Scientist: The target is the beta-barrel protein YwiB: MPDKRSVTVSFQSWQQEGAQQSILSGELYKLRSGWTLIYREPPDENGIETINTLFVHENEIRLRRRGTIFLEQSFREGATLPGKMETPYGSHDVEALTSLLEIELSDSGGVIEWKYDLLMQDQEVGSFHVRLDIQEEQAG

The starting binder is a nanobody, numbered sequentially rather than by an antibody scheme: QLQLVESGGGLVQAGGSLRLSCTASGSAIMMGWFRQGPGKEREFVAVINLIDGSTYYVDSVKGRFTISRDNAKNTLYLQMNSLKSEDTAVYYCAAVAAKYGIYEYWGKGTRVTVSS

A model of the two together, with the target as the first chain:
Amino acid sequence: MPDKRSVTVSFQSWQQEGAQQSILSGELYKLRSGWTLIYREPPDENGIETINTLFVHENEIRLRRRGTIFLEQSFREGATLPGKMETPYGSHDVEALTSLLEIELSDSGGVIEWKYDLLMQDQEVGSFHVRLDIQEEQAG
Amino acid sequence: QLQLVESGGGLVQAGGSLRLSCTASGSAIMMGWFRQGPGKEREFVAVINLIDGSTYYVDSVKGRFTISRDNAKNTLYLQMNSLKSEDTAVYYCAAVAAKYGIYEYWGKGTRVTVSS
Repeated sequence: MPDKRSVTVSFQSWQQEGAQQSILSGELYKLRSGWTLIYREPPDENGIETINTLFVHENEIRLRRRGTIFLEQSFREGATLPGKMETPYGSHDVEALTSLLEIELSDSGGVIEWKYDLLMQDQEVGSFHVRLDIQEEQAG
Repeated sequence: QLQLVESGGGLVQAGGSLRLSCTASGSAIMMGWFRQGPGKEREFVAVINLIDGSTYYVDSVKGRFTISRDNAKNTLYLQMNSLKSEDTAVYYCAAVAAKYGIYEYWGKGTRVTVSS
């Protein structure tokens, strides 16, 4: 059976004008061939929560982001991989060109860090640098 | 956090024209319009892909509505011609933006009433 742990996720994202940081609640599942991390962003003004599911393997992660926007995108260092984005305006093919992917996980948490360019219709729509610091929560 | 402010709504006679504006507080990758008529669900009207400039419209407004942008003013326009009573709705500006992630943003809406 998958081992489930409650975790705190320190989310950091960098842009040219500075960094964003959030402390999020999540769950870490140990699987036979990797990990699954679920972490939640607070509800927006309409009560819509964004739920992130990150599937973690040795040299690849796949992000499934569900909220008002859907995104499913795989990342592998040095590769451009296909993804799918759904917005109120329809379904869109996207790609991610990943320049950095570092994964250091254990049973009690760790770090996942990656950098990528997101492409739509062969044009860059954003550059992202994300770091998750994952810590197991202690029973209170 | 992207803010969207619509303007230009009002009362207009059938067959007339109206131009809606939506000013964004920052960059977006897609922007467009939805509308909600009395007793109806919100429906897609038009979108512009801000990356390549392509546009798409719901069939009921094709040939009558034109979406355009002014990059210098960070403003999206919807030119509505040959208006019909069926076009009566609250019109909402909506954007998809890429900053620290991909997020959707909505304006508060502007009312368009088409009198027969």

Where does it sit?

Colleague: On strands bearing the target's hydrophobic Met85, Leu118, Met120 and Val125, and on loops bearing its Ile69, Pro88 and Tyr89. The site also includes the polar target residues Gln15, Glu17 and Gln121. All structures and binding effects here are computed predictions, not measurements.

Scientist: Binder Val96 rests on target Ile69, Thr87 and Tyr89, Tyr100 lies against target Ser13, Gln15 and Gln20, and Tyr103 hydrogen-bonds to target Glu41 and Arg65. What would you expect from Val96Leu, Tyr100Phe and Tyr103Arg?

Colleague: Expect stronger binding, probably; this design becomes the running best. Leu96 meets target Met85 and Thr87, while Arg103 has no steady partner. Phe100 covers target Gly18, Ala19 and Gln20, and both it and binder Ala98 gain backbone hydrogen bonds to target Gln15. The binder's loop may sit better along that strand.

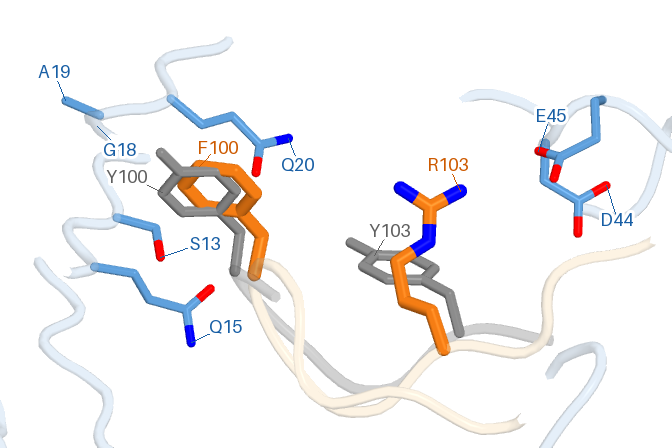
Tyr100Phe and Tyr103Arg near target Gln15, Gln20 and Glu45, with old side chains gray, new ones orange and target residues blue. Throughout, dashed lines are the polar contacts of just the one model drawn; the text counts only contacts that most of the models share.

Scientist: Leu96 now touches target Met85 and Thr87. Does going back, with Leu96Val, favour or disfavour binding?

Colleague: It is predicted to do neither, so Leu96 stays. Valine touches target Thr87 and Tyr89 and seems to serve equally well, suggesting the earlier gain comes from position 100, 103 or both.

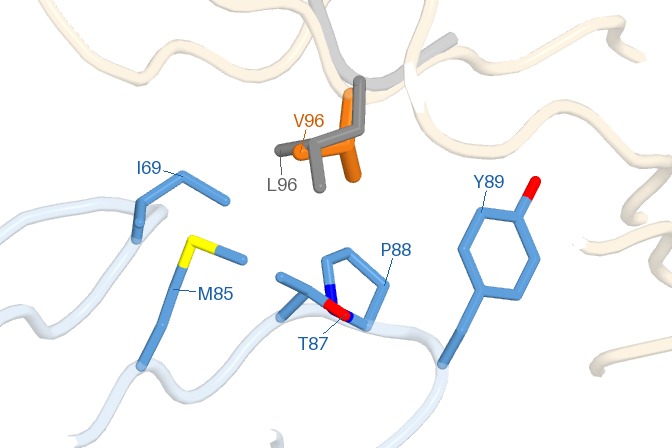
Leu96Val beside target Met85, Thr87 and Tyr89.

Scientist: Val47 contacts target Tyr89, Ile51 contacts target Met120, Gln121 and Gln123, and Phe100 lines the target's Gln15 strand. Does the Val47Leu, Ile51Val, Phe100Trp design hold on more tightly?

Colleague: Seemingly not; its predicted grip loosens sharply, and no reliable pose emerges. Leucine or tryptophan might crowd the site, but no substitution can be singled out.

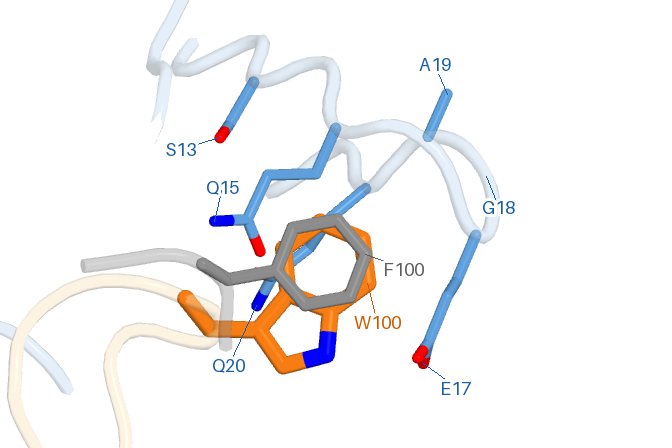
Phe100Trp beside target Gln15, Glu17 and Gln20.

Scientist: Ile51 sits by target Met120, Asp52 hydrogen-bonds to target Gln121, and Ile102 nestles among target Ile69, Met85, Leu118 and Phe128. Would Ile51Leu, Asp52Met and Ile102Leu loosen the hold?

Colleague: Yes, the modelled hold loosens greatly. Leu51 shifts to target Val125, and Met52 touches target Gln121 without the hydrogen bond. Leu102 gains target Leu71 and a backbone bond to Arg65, but leaves target Ile69 and Met85. Both lost polar pairing and altered shape could contribute.

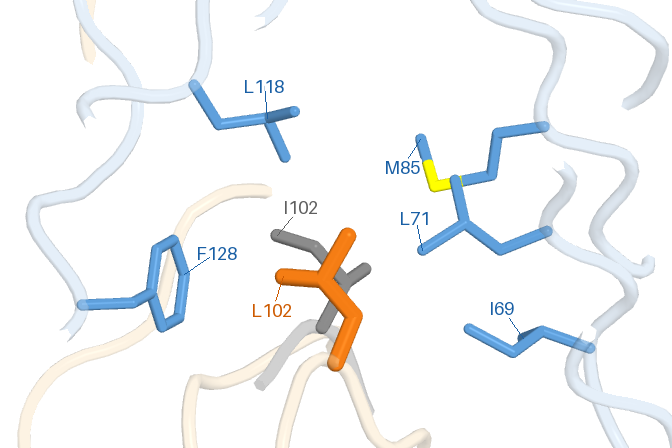
Ile102Leu among target Ile69, Leu71, Met85, Leu118 and Phe128.

Scientist: Ile29 touches target Met120 and Val125, Asn49 hydrogen-bonds to target Gln121, and Ile51 covers that same glutamine. With Ile29Leu, Asn49Tyr and Ile51Leu, would binding get stronger?

Colleague: No, it is predicted to weaken drastically, leaving the binder's placement uncertain. Perhaps this patch suits a small polar residue and branched isoleucines better than a ring and leucines.

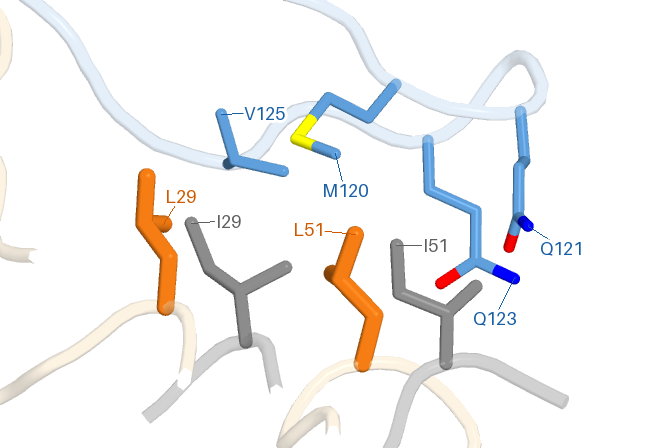
Ile51Leu and Ile29Leu near target Met120, Gln121 and Val125.

Scientist: Lys99 forms a salt bridge with target Glu17, Val47 meets target Tyr89, and Phe100 covers target Gly18 to Gln20. Do Val47Met, Lys99Thr and Phe100Ser reduce the hold?

Colleague: Yes, the computed hold is reduced. Met47 still reaches target Tyr89, but Thr99 and Ser100 only graze target Gln15, and Ala98 loses its bond there. Removing the charge and the ring probably leaves the loop poorly anchored.

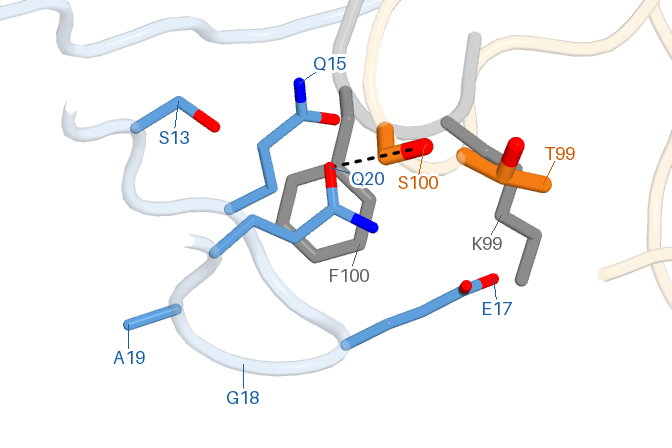
Phe100Ser and Lys99Thr near target Gln15, Glu17 and Gln20.

Scientist: Met30 lies against target Tyr89 and His92, Ile29 against target Met120 and Val125, and Phe100 along the target's Gln15 strand. What would you expect from Ile29Glu, Met30Tyr and Phe100Ser?

Colleague: Expect much weaker binding, likely. There is no trustworthy pose to read, though a carboxylate facing hydrophobic side chains is one plausible cost.

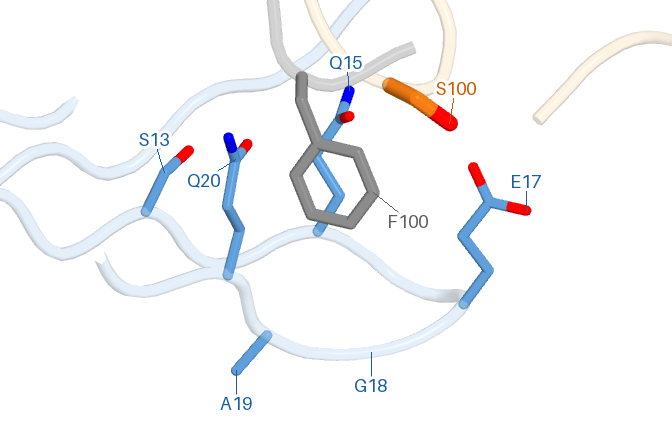
Phe100Ser, laid onto the running best's pose, near target Gln15 and Gln20.

Scientist: Ala94 makes a backbone hydrogen bond to target Tyr89. Comment on whether Ala94Asp favours or disfavours binding.

Colleague: It favours predicted binding and joins the running best. Asp94 both hydrogen-bonds to target Tyr89 and presses against it, and binder Leu96 now reaches that ring too. This lone substitution earns the credit, probably because a carboxylate offers the tyrosine hydroxyl a partner that a methyl group cannot.

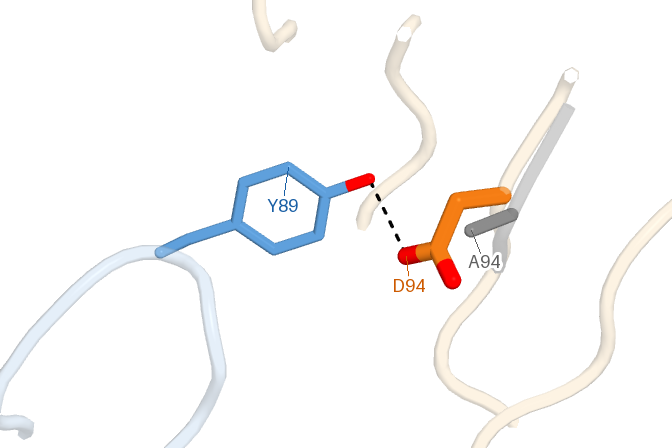
Ala94Asp beside target Tyr89.

Scientist: Now Asp94 holds target Tyr89, Phe100 touches target Ser13, Trp14, Gln15, Ala19 and Gln20, and Arg103 forms a salt bridge with target Glu41. Does the Asp94Ala, Phe100Tyr, Arg103Tyr design hold more tightly?

Colleague: Seemingly not; its modelled grip is far looser, with no dependable pose. Giving up Asp94 presumably accounts for part of that, and losing the arginine's charge may add to it.

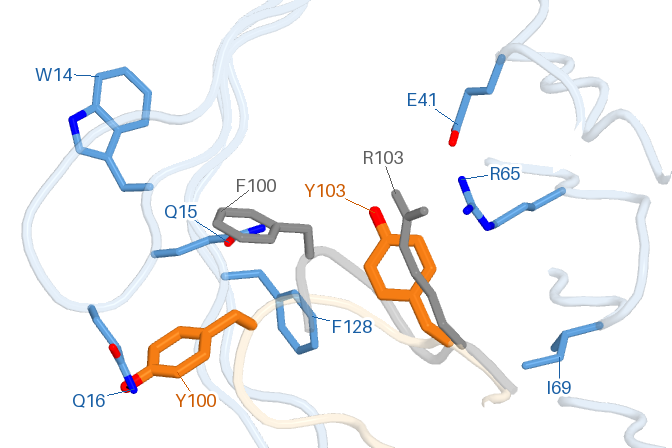
Phe100Tyr and Arg103Tyr near target Gln15, Glu41 and Arg65.

Scientist: Ala95 just brushes target Tyr89, Phe100 lies around target Gln15, and Ile102 contacts target Met85 and Leu118. Would Ala95Arg, Phe100Tyr and Ile102Val loosen the hold?

Colleague: No, the predicted hold is about unchanged, and the running best stands. Arg95 remains marginal, Tyr100 keeps the backbone bond to target Gln15 but covers less, and Val102 retains only target Met85. New contacts from binder Glu104 and Trp106 to target Thr68 may compensate.

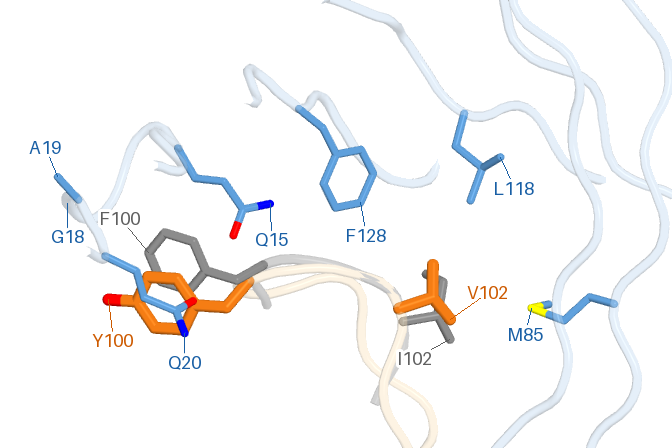
Phe100Tyr and Ile102Val near target Gln15, Gln20, Met85 and Leu118.

Scientist: Asp52 hydrogen-bonds to target Gln121, while Ala98 and Phe100 make backbone bonds to target Gln15. With Asp52His, Ala98Asn and Phe100Tyr, would binding get stronger?

Colleague: No, it is expected to weaken greatly. His52 and Asn98 keep their bonds, but Tyr100 does not. Binder Asn49 also releases target Gln121, and Ile51 leaves target Met120. Since the previous design tolerates Tyr100, the larger residues at 52 and 98, or the combination, look more suspect.

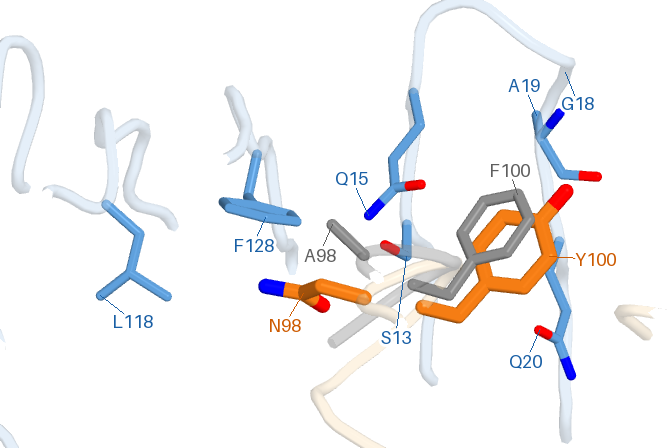
Phe100Tyr and Ala98Asn near target Gln15, Gln20 and Phe128.

Scientist: Met30 touches target Tyr89 and His92, Glu104 touches target Thr68 and Pro88, and Tyr105 skims target Glu45. Do Met30Trp, Glu104Ile and Tyr105Ser reduce the hold?

Colleague: Yes, the computed hold is greatly reduced. Trp30 adds target Met85 and Met120, Ile104 adds target Ile69, and Ser105 has no lasting contact. However, binder Gly32 loses its backbone bond to target Tyr89, and Lys99 loses its salt bridge. The extra packing may come at the price of displacing polar anchors.

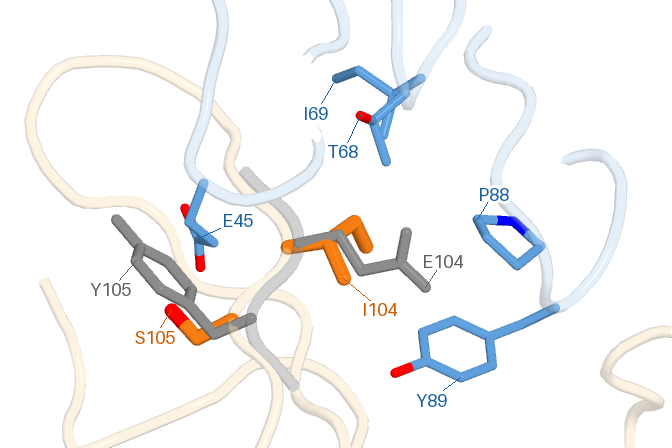
Glu104Ile and Tyr105Ser near target Glu45, Thr68 and Pro88.

Scientist: What would you expect from Met30Asn alone, replacing the methionine against target Tyr89 and His92?

Colleague: Expect far weaker binding, likely, with no convincing placement on the target. In this background, a short amide apparently cannot replace methionine's packing.

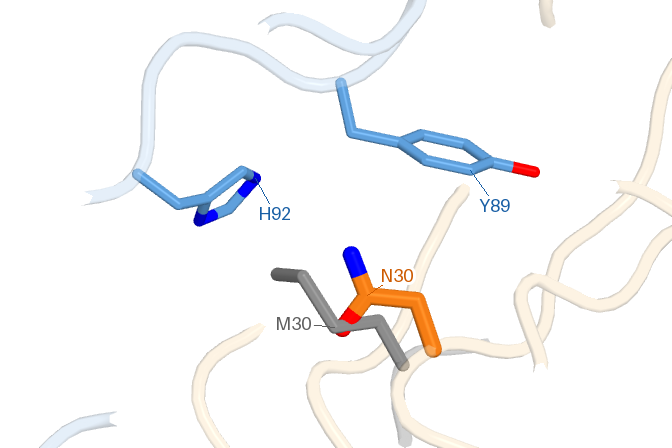
Met30Asn beside target Tyr89 and His92.

Scientist: Ala98 has its backbone bond to target Gln15. Does Ala98Lys favour or disfavour binding?

Colleague: It disfavours predicted binding. That bond survives, but Lys99 loses its salt bridge to target Glu17, and Phe100 no longer rests on target Ser13 and Gln15. The long, charged side chain probably unsettles its neighbours.

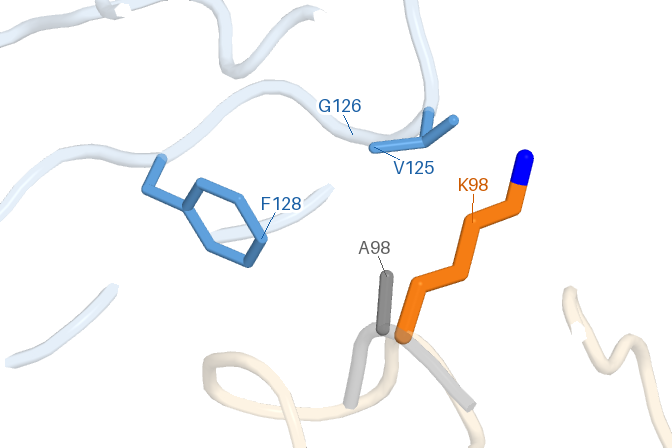
Ala98Lys near target Val125, Gly126 and Phe128.

Scientist: Ile102 sits on target Met85 and Leu118. Does the Ile102Pro design hold more tightly?

Colleague: Seemingly not; its modelled grip loosens. Proline keeps those contacts and adds target Leu71, yet Ala98 and Phe100 lose their backbone bonds to target Gln15. Its rigid ring may bend the loop out of alignment.

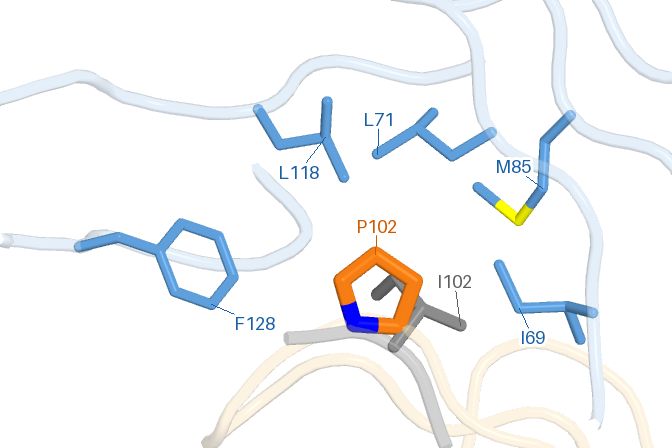
Ile102Pro among target Leu71, Met85 and Leu118.

Scientist: Met30, Val47 and Leu96 all touch target Tyr89, with Met30 also on target His92 and Leu96 on target Thr87. Would Met30Asn, Val47Gly and Leu96Val loosen the hold?

Colleague: No, they are predicted to tighten it, and all three enter the running best. Asn30 hydrogen-bonds to target Thr87 and His92 while touching Tyr89. Gly47 hardly reaches that tyrosine, Val96 meets target Ile69, Thr87 and Tyr89, and binder Asn49 loses its bond to target Gln121. Met30Asn alone fares badly, so the smaller residues at 47, 96 or both may let the target's loop settle within asparagine's reach.

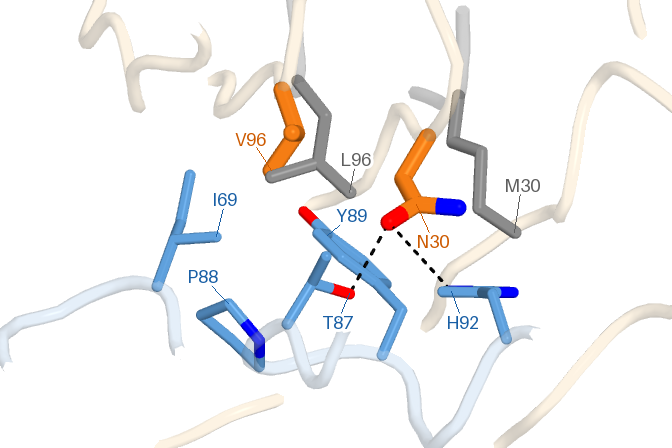
Leu96Val and Met30Asn near target Ile69, Thr87, Tyr89 and His92.

Scientist: Met31 grazes target Tyr89, Gly101 makes a backbone bond to target Gln15, and Ile102 contacts target Ile69, Met85 and Leu118. With Met31Phe, Gly101Tyr and Ile102Pro, would binding get stronger?

Colleague: No, predicted binding would weaken severely. Phe31 stays peripheral. Tyr101 trades the Gln15 bond for contacts with target Phe11, Glu41 and Arg65, and Pro102 touches target Met85 and Phe128. Losing a flexible glycine beside a new proline probably distorts the loop.

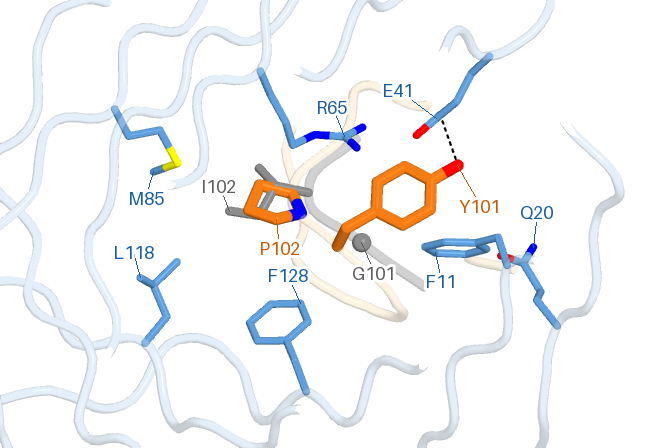
Ile102Pro and Gly101Tyr near target Phe11, Glu41, Arg65 and Met85.

Scientist: Val96 touches target Ile69, Thr87 and Tyr89, Ala98 bonds to target Gln15, and Glu104 rests on target Thr68. Do Val96Tyr, Ala98Met and Glu104Gln reduce the hold?

Colleague: Yes, the computed hold falls steeply. Tyr96 spreads over target Thr68, Ile69, Pro88 and Tyr89, Met98 reaches target Leu118, Val125 and Phe128, and Gln104 keeps target Thr68. But Asn30 loses its bond to target His92, and Gly32 and Asp94 lose their backbone bonds to target Tyr89. The added bulk may wedge that loop away.

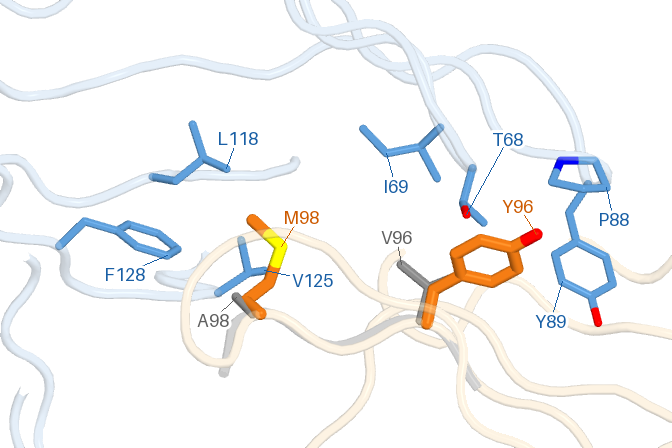
Val96Tyr and Ala98Met near target Ile69, Tyr89, Leu118 and Phe128.

Scientist: Which design ranks highest overall?

Colleague: The one carrying Met30Asn, Val47Gly, Ala94Asp, Tyr100Phe and Tyr103Arg, predicted to bind far better than the start: QLQLVESGGGLVQAGGSLRLSCTASGSAINMGWFRQGPGKEREFVAGINLIDGSTYYVDSVKGRFTISRDNAKNTLYLQMNSLKSEDTAVYYCDAVAAKFGIREYWGKGTRVTVSS

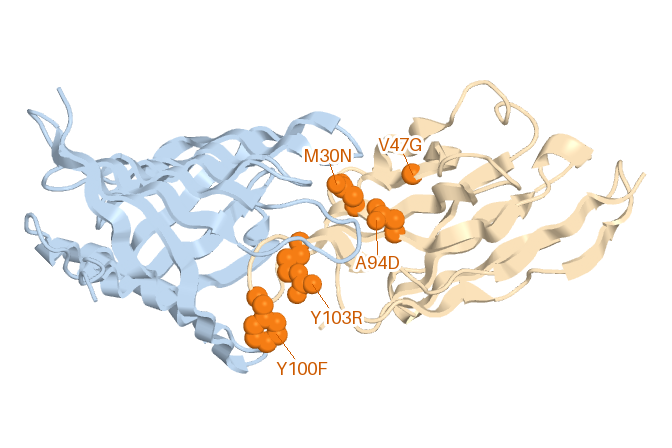
The final complex, with the target pale blue, the binder pale orange and side chains that differ from the start as orange spheres.

Scientist: So what does this target want from a binder?

Colleague: The predictions favour a close, partly polar fit around target Tyr89. The binder supplies Asp94 and the Gly32 backbone for hydrogen bonds, with Phe44 and a modest aliphatic residue at 96 for packing. Position 30 suits methionine, or asparagine when accompanied by Gly47 and Val96.

They also favour binder isoleucines at 29, 51 and 102 over the hydrophobic strands, and Asp52 facing target Gln121. A small Ala98, an aromatic residue at 100 and a flexible Gly101 go with backbone bonding to target Gln15, while Lys99 pairs with target Glu17.

They argue against proline at 102 and lysine at 98 and, less certainly because the substitutions come in groups, against serine at 100 and large rings at 30 or 96. Extra packing tends to fare poorly when it displaces the hydrogen bonds to target Tyr89 or Gln15.